# Side-chain variants of a minibinder against the mercuric resistance operon regulatory protein

Target, the mercuric resistance operon regulatory protein from Pseudomonadota: MGNLTIGKLAKQASVGVETLRYYERRGLIEPQRRTDSGYRLYDDDARRRLQFIRRAQTLGFSLDEIAELLSLSNQPTASAADVKHLARAKIDDIEARIRDLERMKIALSELKEQCPGHTGTTAQCPILAALSQKGTSPGDGGAK

Starting minibinder, 77 residues in four helices: SFDEALDEIENSPAFQKFQAENQKEYAEFREAFADEGGDEGEEEREARILANYQRMMRERNPAYELYTAVGKLKAAQ

Co-folded model of the target and the binder:
């Protein structure tokens, strides 16, 4: 029987209460029952489903993709090919993100090589200049 | 160059997919909470909804901070 309030479930899962309310509105999680005063109460099935959702999100699945995964997990006779397709598409997404991170790493490494370090100040730091609107202000004339 | 890296990322398939998914997800999030807000004004309600969305995305989407930062830097240029 469900006896966890939304606040206790959120605390156990280390997520915000608003996040759980949103998952419920999306039909991803359901309360098991309500109290006489109207409080939603959640059971262990809700806790396990929340864990599933969080693990899938860590891999970068969208809530639409997670809804599809949950639907397939409830159909034990469904083909695993649909799950494999979702996983392959996500691996492609992750590979593309790795390439973007590599671009950022290279760009930051170039800025680091230009940084004066111990011999300069933060005003002389090209890293901060590249990140700051102050370092690129059009009216400065460039020199400081 | 750093600006060239931002251009390449902004034009990448991963960034474009993130942007489309984020726009759709935010629209759905706003709609889910559009009726809530007793005493607060419209501006306060919209700010609260946005803050809650950002918190949710930071908790669970590893790409969120990377790609929103790229978008903000490009928009400031």
């Amino acid at each position: 029987m469900g006896n966890l309030t939304i606040g206790k479930l959120a605390k156990q899962a280390s997520v915000g209460v608003e996040t759980l309310r949103y998952y419920e509105r999306r039909g991803l999680i359901e309360p098991q029952r309500r109290t006489d005063s109207g409080y939603r109460l959640y059971d262990d099935d809700a806790r396990r489903r929340l864990q599933f959702i969080r693990r899938a999100q860590t891999l970068g699945f969208s809530l639409d993709e997670i809804a599809e995964l949950l639907s397939l997990s409830n159909q034990p006779t469904a083909s695993a090919a649909d799950v494999k397709h979702l996983a392959r598409a996500k691996i492609d997404d992750i590979e593309a993100r790795i390439r973007d991170l590599e671009r950022m790493k290279i760009a930051l490494s170039e800025l680091k090589e230009q940084c004066p370090g111990h011999t300069g100040t933060t005003a002389q730091c090209p890293i901060l200049a590249a990140l700051s609107q102050k370092g690129t202000s059009p009216g400065d004339g460039g020199a400081k | 160059s750093f600006d060239e890296a931002l251009d390449e990322i902004e034009n990448s398939p991963a960034f474009q997919k993130f942007q489309a998914e984020n726009q759709k997800e935010y629209a759905e999030f706003r709609e889910a909470f559009a009726d809530e807000g007793g005493d607060e004004g419209e501006e306060e309600r919209e700010a609260r909804i946005l803050a809650n969305y950002q918190r949710m995305m930071r908790e669970r989407n590893p790409a969120y901070e990377l790609y929103t930062a790229v978008g903000k830097l490009k928009a400031a240029q």

The site had two parts. Binder helices 2 and 3 covered target T19, Y22 and Q57, beside a basic rim of R21, R25 and R26. Helices 1 and 4 and the start of helix 2 lay along a target helix bearing D93, R97, D100, L101, R103 and M104. All structures and binding effects described here were predicted by computation, and none was measured.

## E36->D

Shortening binder loop residue E36 to aspartate left predicted binding unchanged. The glutamate had formed salt bridges with target R21 and R25 while sitting near the like-charged E18. Aspartate kept only the R21 bridge, so the one to R25 appeared dispensable. The starting design remained the reference, the best design so far and the parent of the next variant.

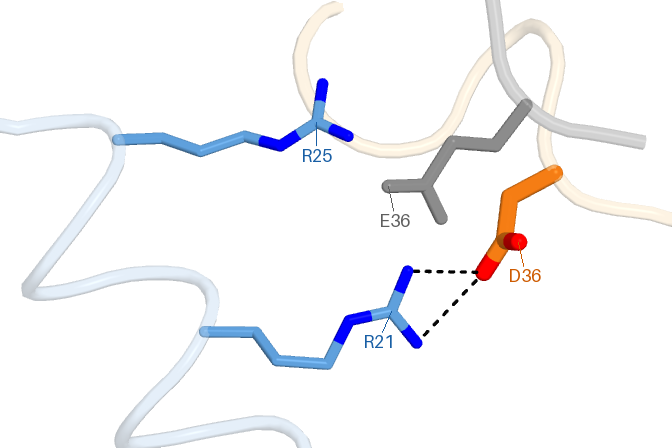
E36->D beside target R21 and R25, with the old side chain gray, the new one orange and target residues blue. Here and below, any dashes link polar atoms that lie close in one sampled model; the text counts only contacts that most of the models share.

## E25->Y

The E25->Y variant, in binder helix 2, ranked about level with the reference. Glutamate had hydrogen-bonded to target Y22, rested against Y22 and L63, and paired with R26. Tyrosine instead lay against target S62 and D64 and hydrogen-bonded to both, apparently an even trade. It was not kept.

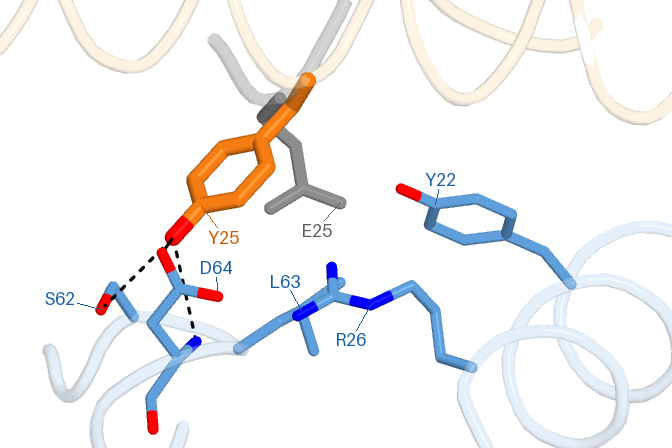
E25->Y with target Y22, R26, S62, L63 and D64.

## R60->T

With R60->T in helix 3, the binder was predicted to bind far better, and this variant became the reference. Arginine had contacted target Q57 and L63, whereas threonine retained only Q57. No added contact explained the gain; possibly a long, charged side chain was costly to accommodate so near target R54.

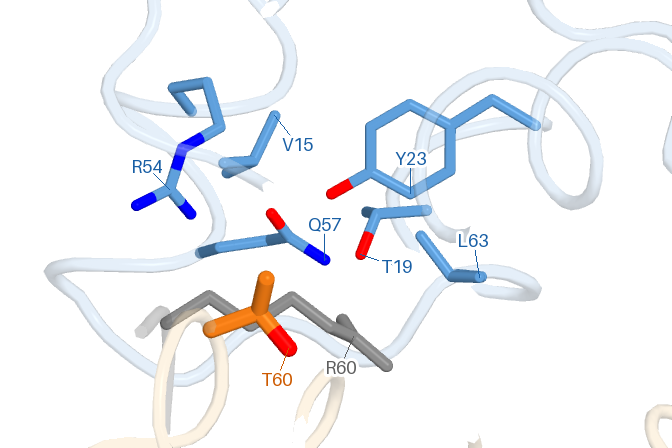
R60->T amid target V15, T19, Y23, R54, Q57 and L63.

## S12->N

Predicted binding was weaker with S12->N, in the loop after binder helix 1. Both side chains hydrogen-bonded to target D100, but nearby binder I9 and A14 lost contact with target R103 and A96, respectively. The larger amide may have held its bond at the price of displacing its neighbours.

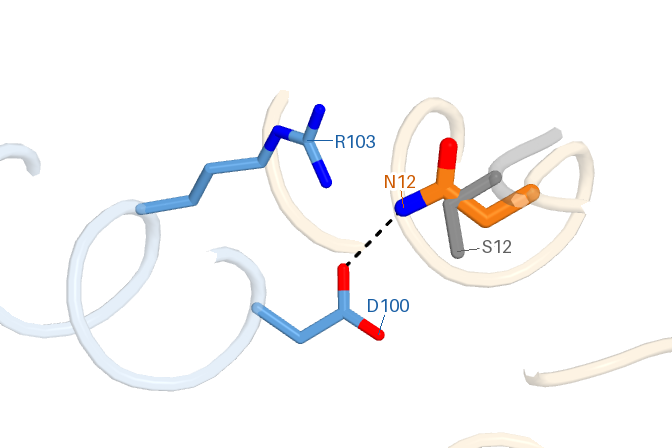
S12->N next to target D100 and R103.

## E28->N

E28->N in binder helix 2 made no appreciable difference to predicted binding. Glutamate had bridged to target R26 but also lay close to the acidic D64, while asparagine only grazed Y22 and R26. Losing an attraction and a repulsion together may have cancelled out.

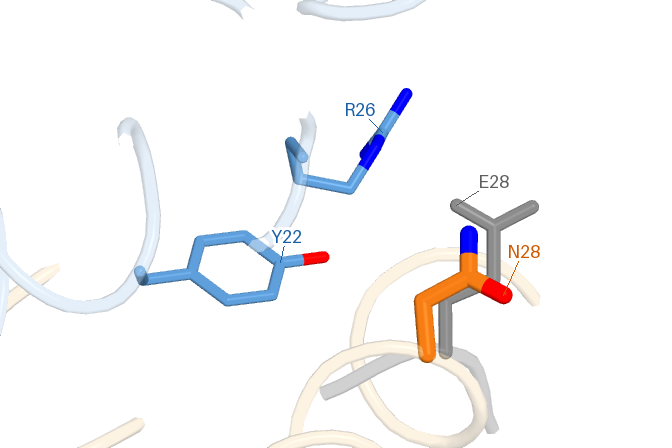
E28->N facing target Y22 and R26.

## T60->Y

The T60->Y variant ranked far worse than the reference. Tyrosine kept the contact with target Q57 and added one with R54, but the adjacent binder E59 came away from target V15. The ring was probably too bulky for this corner, despite touching more of the target.

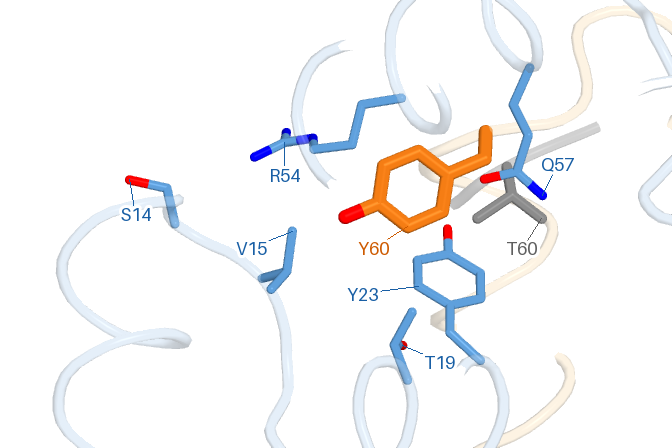
T60->Y among target S14, V15, T19, Y23, R54 and Q57.

## E59->P

E59->P in binder helix 3 reduced predicted binding. Glutamate had leaned on target V15, hydrogen-bonded to the G16 backbone and, through its own backbone, to R54. Proline made only glancing contact with R54, and the binder shifted on the target. Both the missing bonds and proline's tendency to distort helices could have contributed.

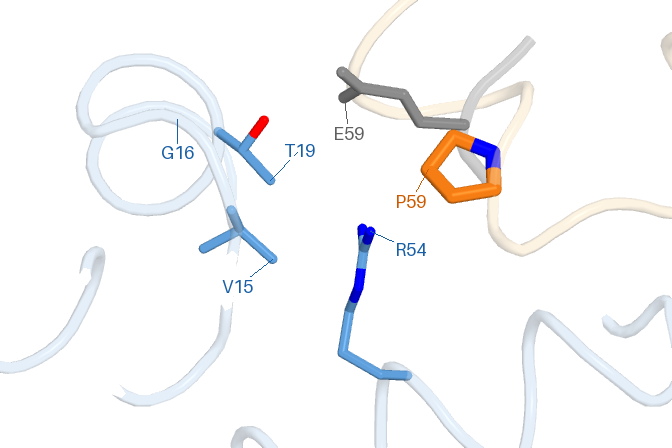
E59->P with target V15, G16, T19 and R54.

## F29->M

Predicted binding was much weaker after F29->M in binder helix 2. Either residue sat against target Y22, so the contacts alone did not account for the loss. A rigid aromatic ring plausibly complemented the tyrosine better than a flexible thioether chain.

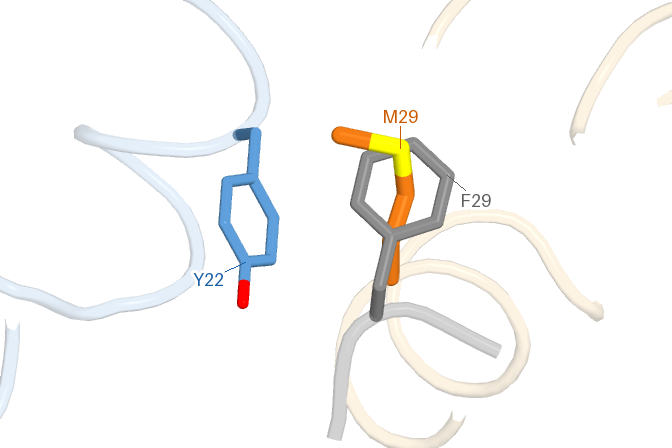
F29->M against target Y22.

## E28->D

The binder carrying E28->D ranked alongside the reference. Aspartate preserved the charge but, like asparagine, only brushed target Y22 and R26, giving up both the R26 salt bridge and the proximity to D64. This again suggested that the glutamate brought little net benefit.

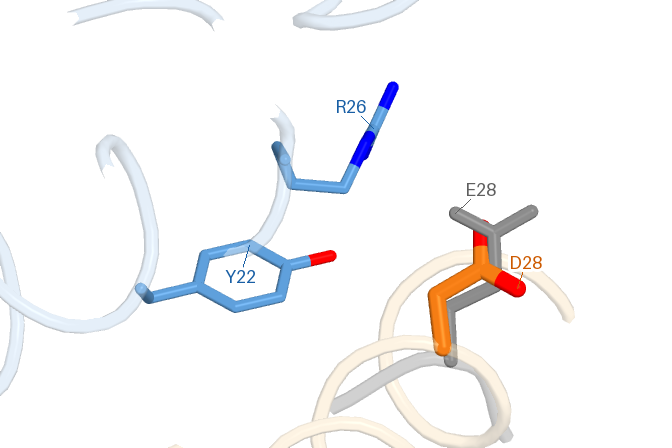
E28->D near target Y22 and R26.

## T60->N

With T60->N, the binder was predicted to bind far worse. Asparagine still met target Q57 and gained a hydrogen bond to R54, yet binder E59 lost its contact with target V15, as it had with tyrosine. Since asparagine is only a little larger than threonine, shape probably mattered too. Threonine's compact, branched side chain may have fitted where arginine, tyrosine and asparagine did not.

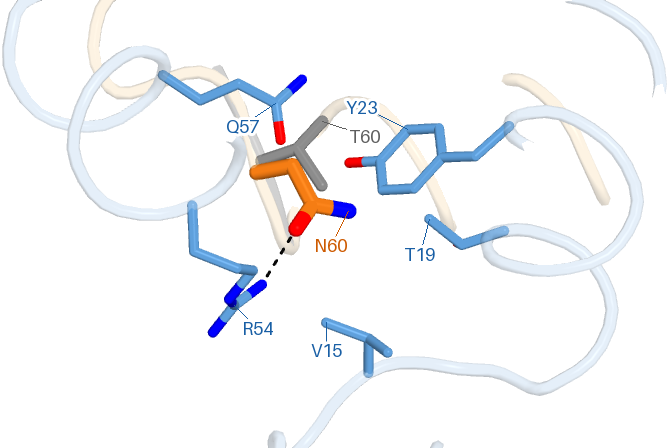
T60->N surrounded by target V15, T19, Y23, R54 and Q57.

## E36->D in the R60->T background

Repeated on the reference containing T60, E36->D again left predicted binding essentially the same. As before, the shorter acid held on to target R21 and released R25.

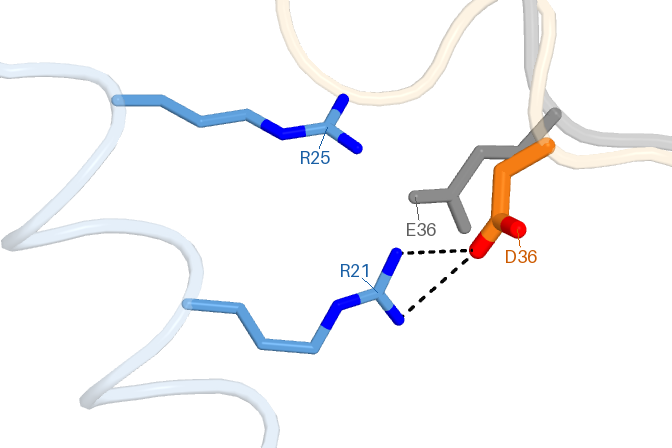
E36->D alongside target R21 and R25.

## M56->R

M56->R in binder helix 3 sharply reduced predicted binding. Arginine lay against target T19 and Y22 just as methionine had, but binder K17, E25 and A32 lost their packing against target D93, Y22 and R25, respectively. A likely reading is that a charged group was poorly tolerated in this uncharged patch and disturbed the fit around it.

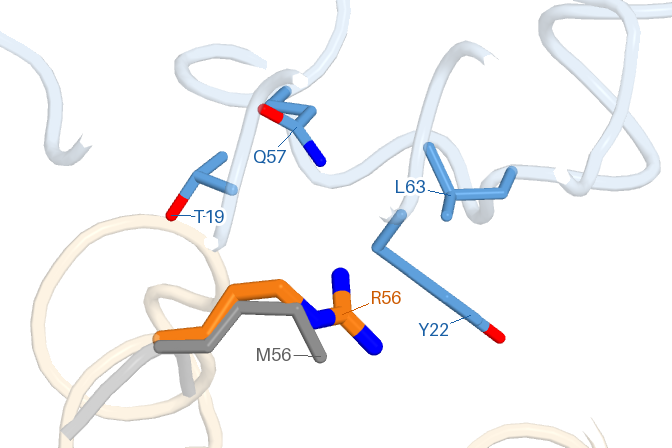
M56->R with target T19, Y22, Q57 and L63.

## D3->N

Predicted binding held steady with D3->N in binder helix 1. Aspartate had only skimmed target T136, and asparagine found no consistent partner, as might be expected at the edge of an interface.

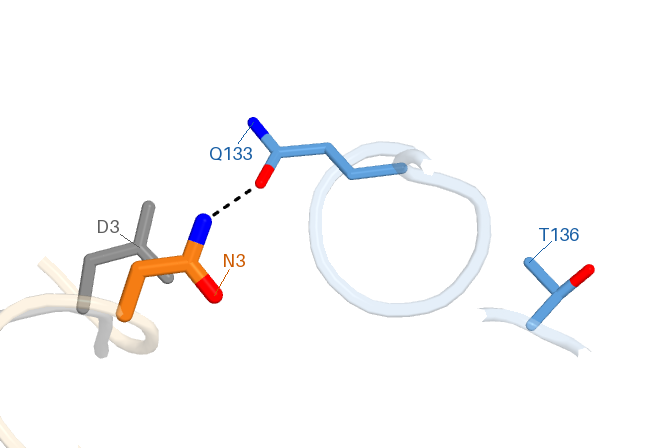
D3->N near target Q133 and T136.

## L66->F

L66->F in binder helix 4 improved predicted binding and joined R60->T in the reference. Phenylalanine contacted the same target residues as leucine, L101 and M104, and binder A14 picked up a contact with target R97. That A14 contact had also appeared in neutral variants, so fuller coverage of the hydrophobic patch by the ring seemed the better explanation.

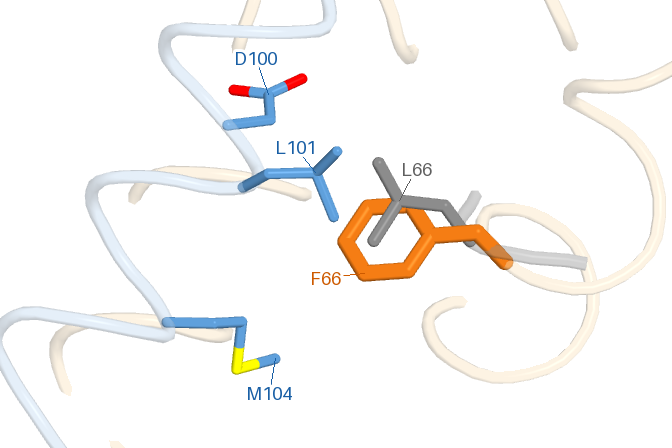
L66->F beside target D100, L101 and M104.

## E28->Y

Against the updated reference, E28->Y ranked about the same. Tyrosine rested on target Y22 and R26, replacing the R26 salt bridge and removing the charge near D64. Binder position 28 thus tolerated an amide, either acid or an aromatic ring.

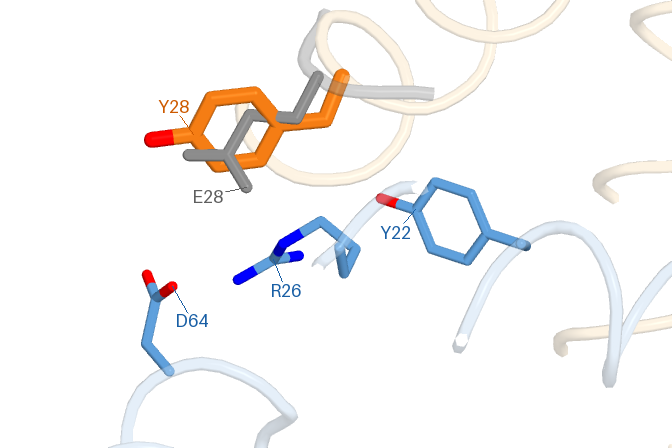
E28->Y with target Y22, R26 and D64.

## E36->D in the R60->T/L66->F background

In this background too, predicted binding was unchanged by E36->D. The salt bridge to target R21 persisted, while the R25 bridge and the close approach to E18 both disappeared.

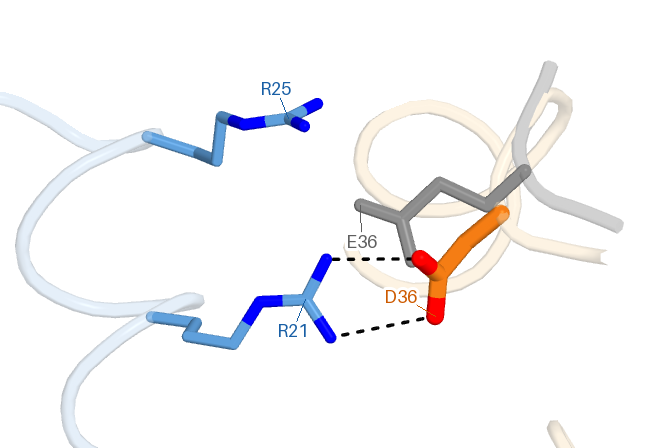
E36->D opposite target R21 and R25.

## E59->Q

Removing the charge with E59->Q gave a binder that ranked on a par with the reference. Glutamine preserved the contact with target V15 and the hydrogen bonds to G16 and R54, losing the one to T19. Taken with the proline variant, this suggested that shape and backbone geometry mattered more here than charge.

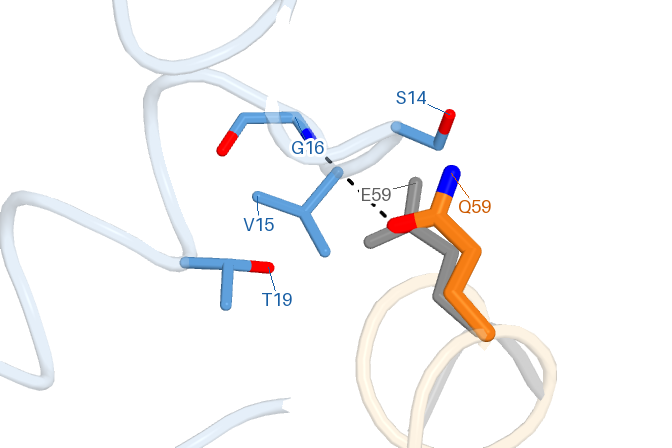
E59->Q next to target S14, V15, G16 and T19.

## The R60->T/L66->F design and the target's preferences

The best design overall carried R60->T/L66->F. It ranked far better than the start, and its interface was predicted with confidence.

Final sequence: SFDEALDEIENSPAFQKFQAENQKEYAEFREAFADEGGDEGEEEREARILANYQRMMRETNPAYEFYTAVGKLKAAQ

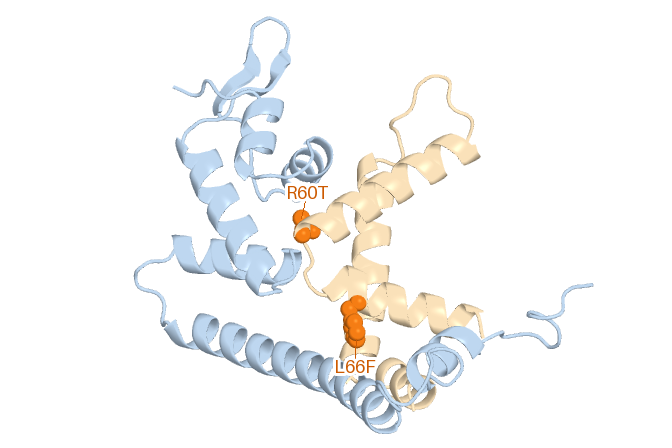
The final complex, with the target pale blue, the binder pale orange and the R60->T/L66->F side chains as orange spheres.

Around target T19, Y22 and Q57, the predictions favored an uncharged, closely fitting binder surface: aromatic F29, hydrophobic M56 and compact T60. Methionine at 29, arginine at 56, and arginine, tyrosine or asparagine at 60 were the choices most to avoid. Over target L101 and M104, they favored phenylalanine rather than leucine at binder position 66.

Among the binder's polar positions, the predictions preferred serine to asparagine at 12, facing target D100, and accepted glutamate or glutamine at 59 while penalizing proline. Positions 3, 25, 28 and 36 tolerated every mutation tried, even when a salt bridge was lost. Binder I9, K17, F33 and Y67 also lined the interface but were never varied. Overall, predicted binding appeared to depend more on side-chain fit at a few central positions than on any salt bridge tested at the rim.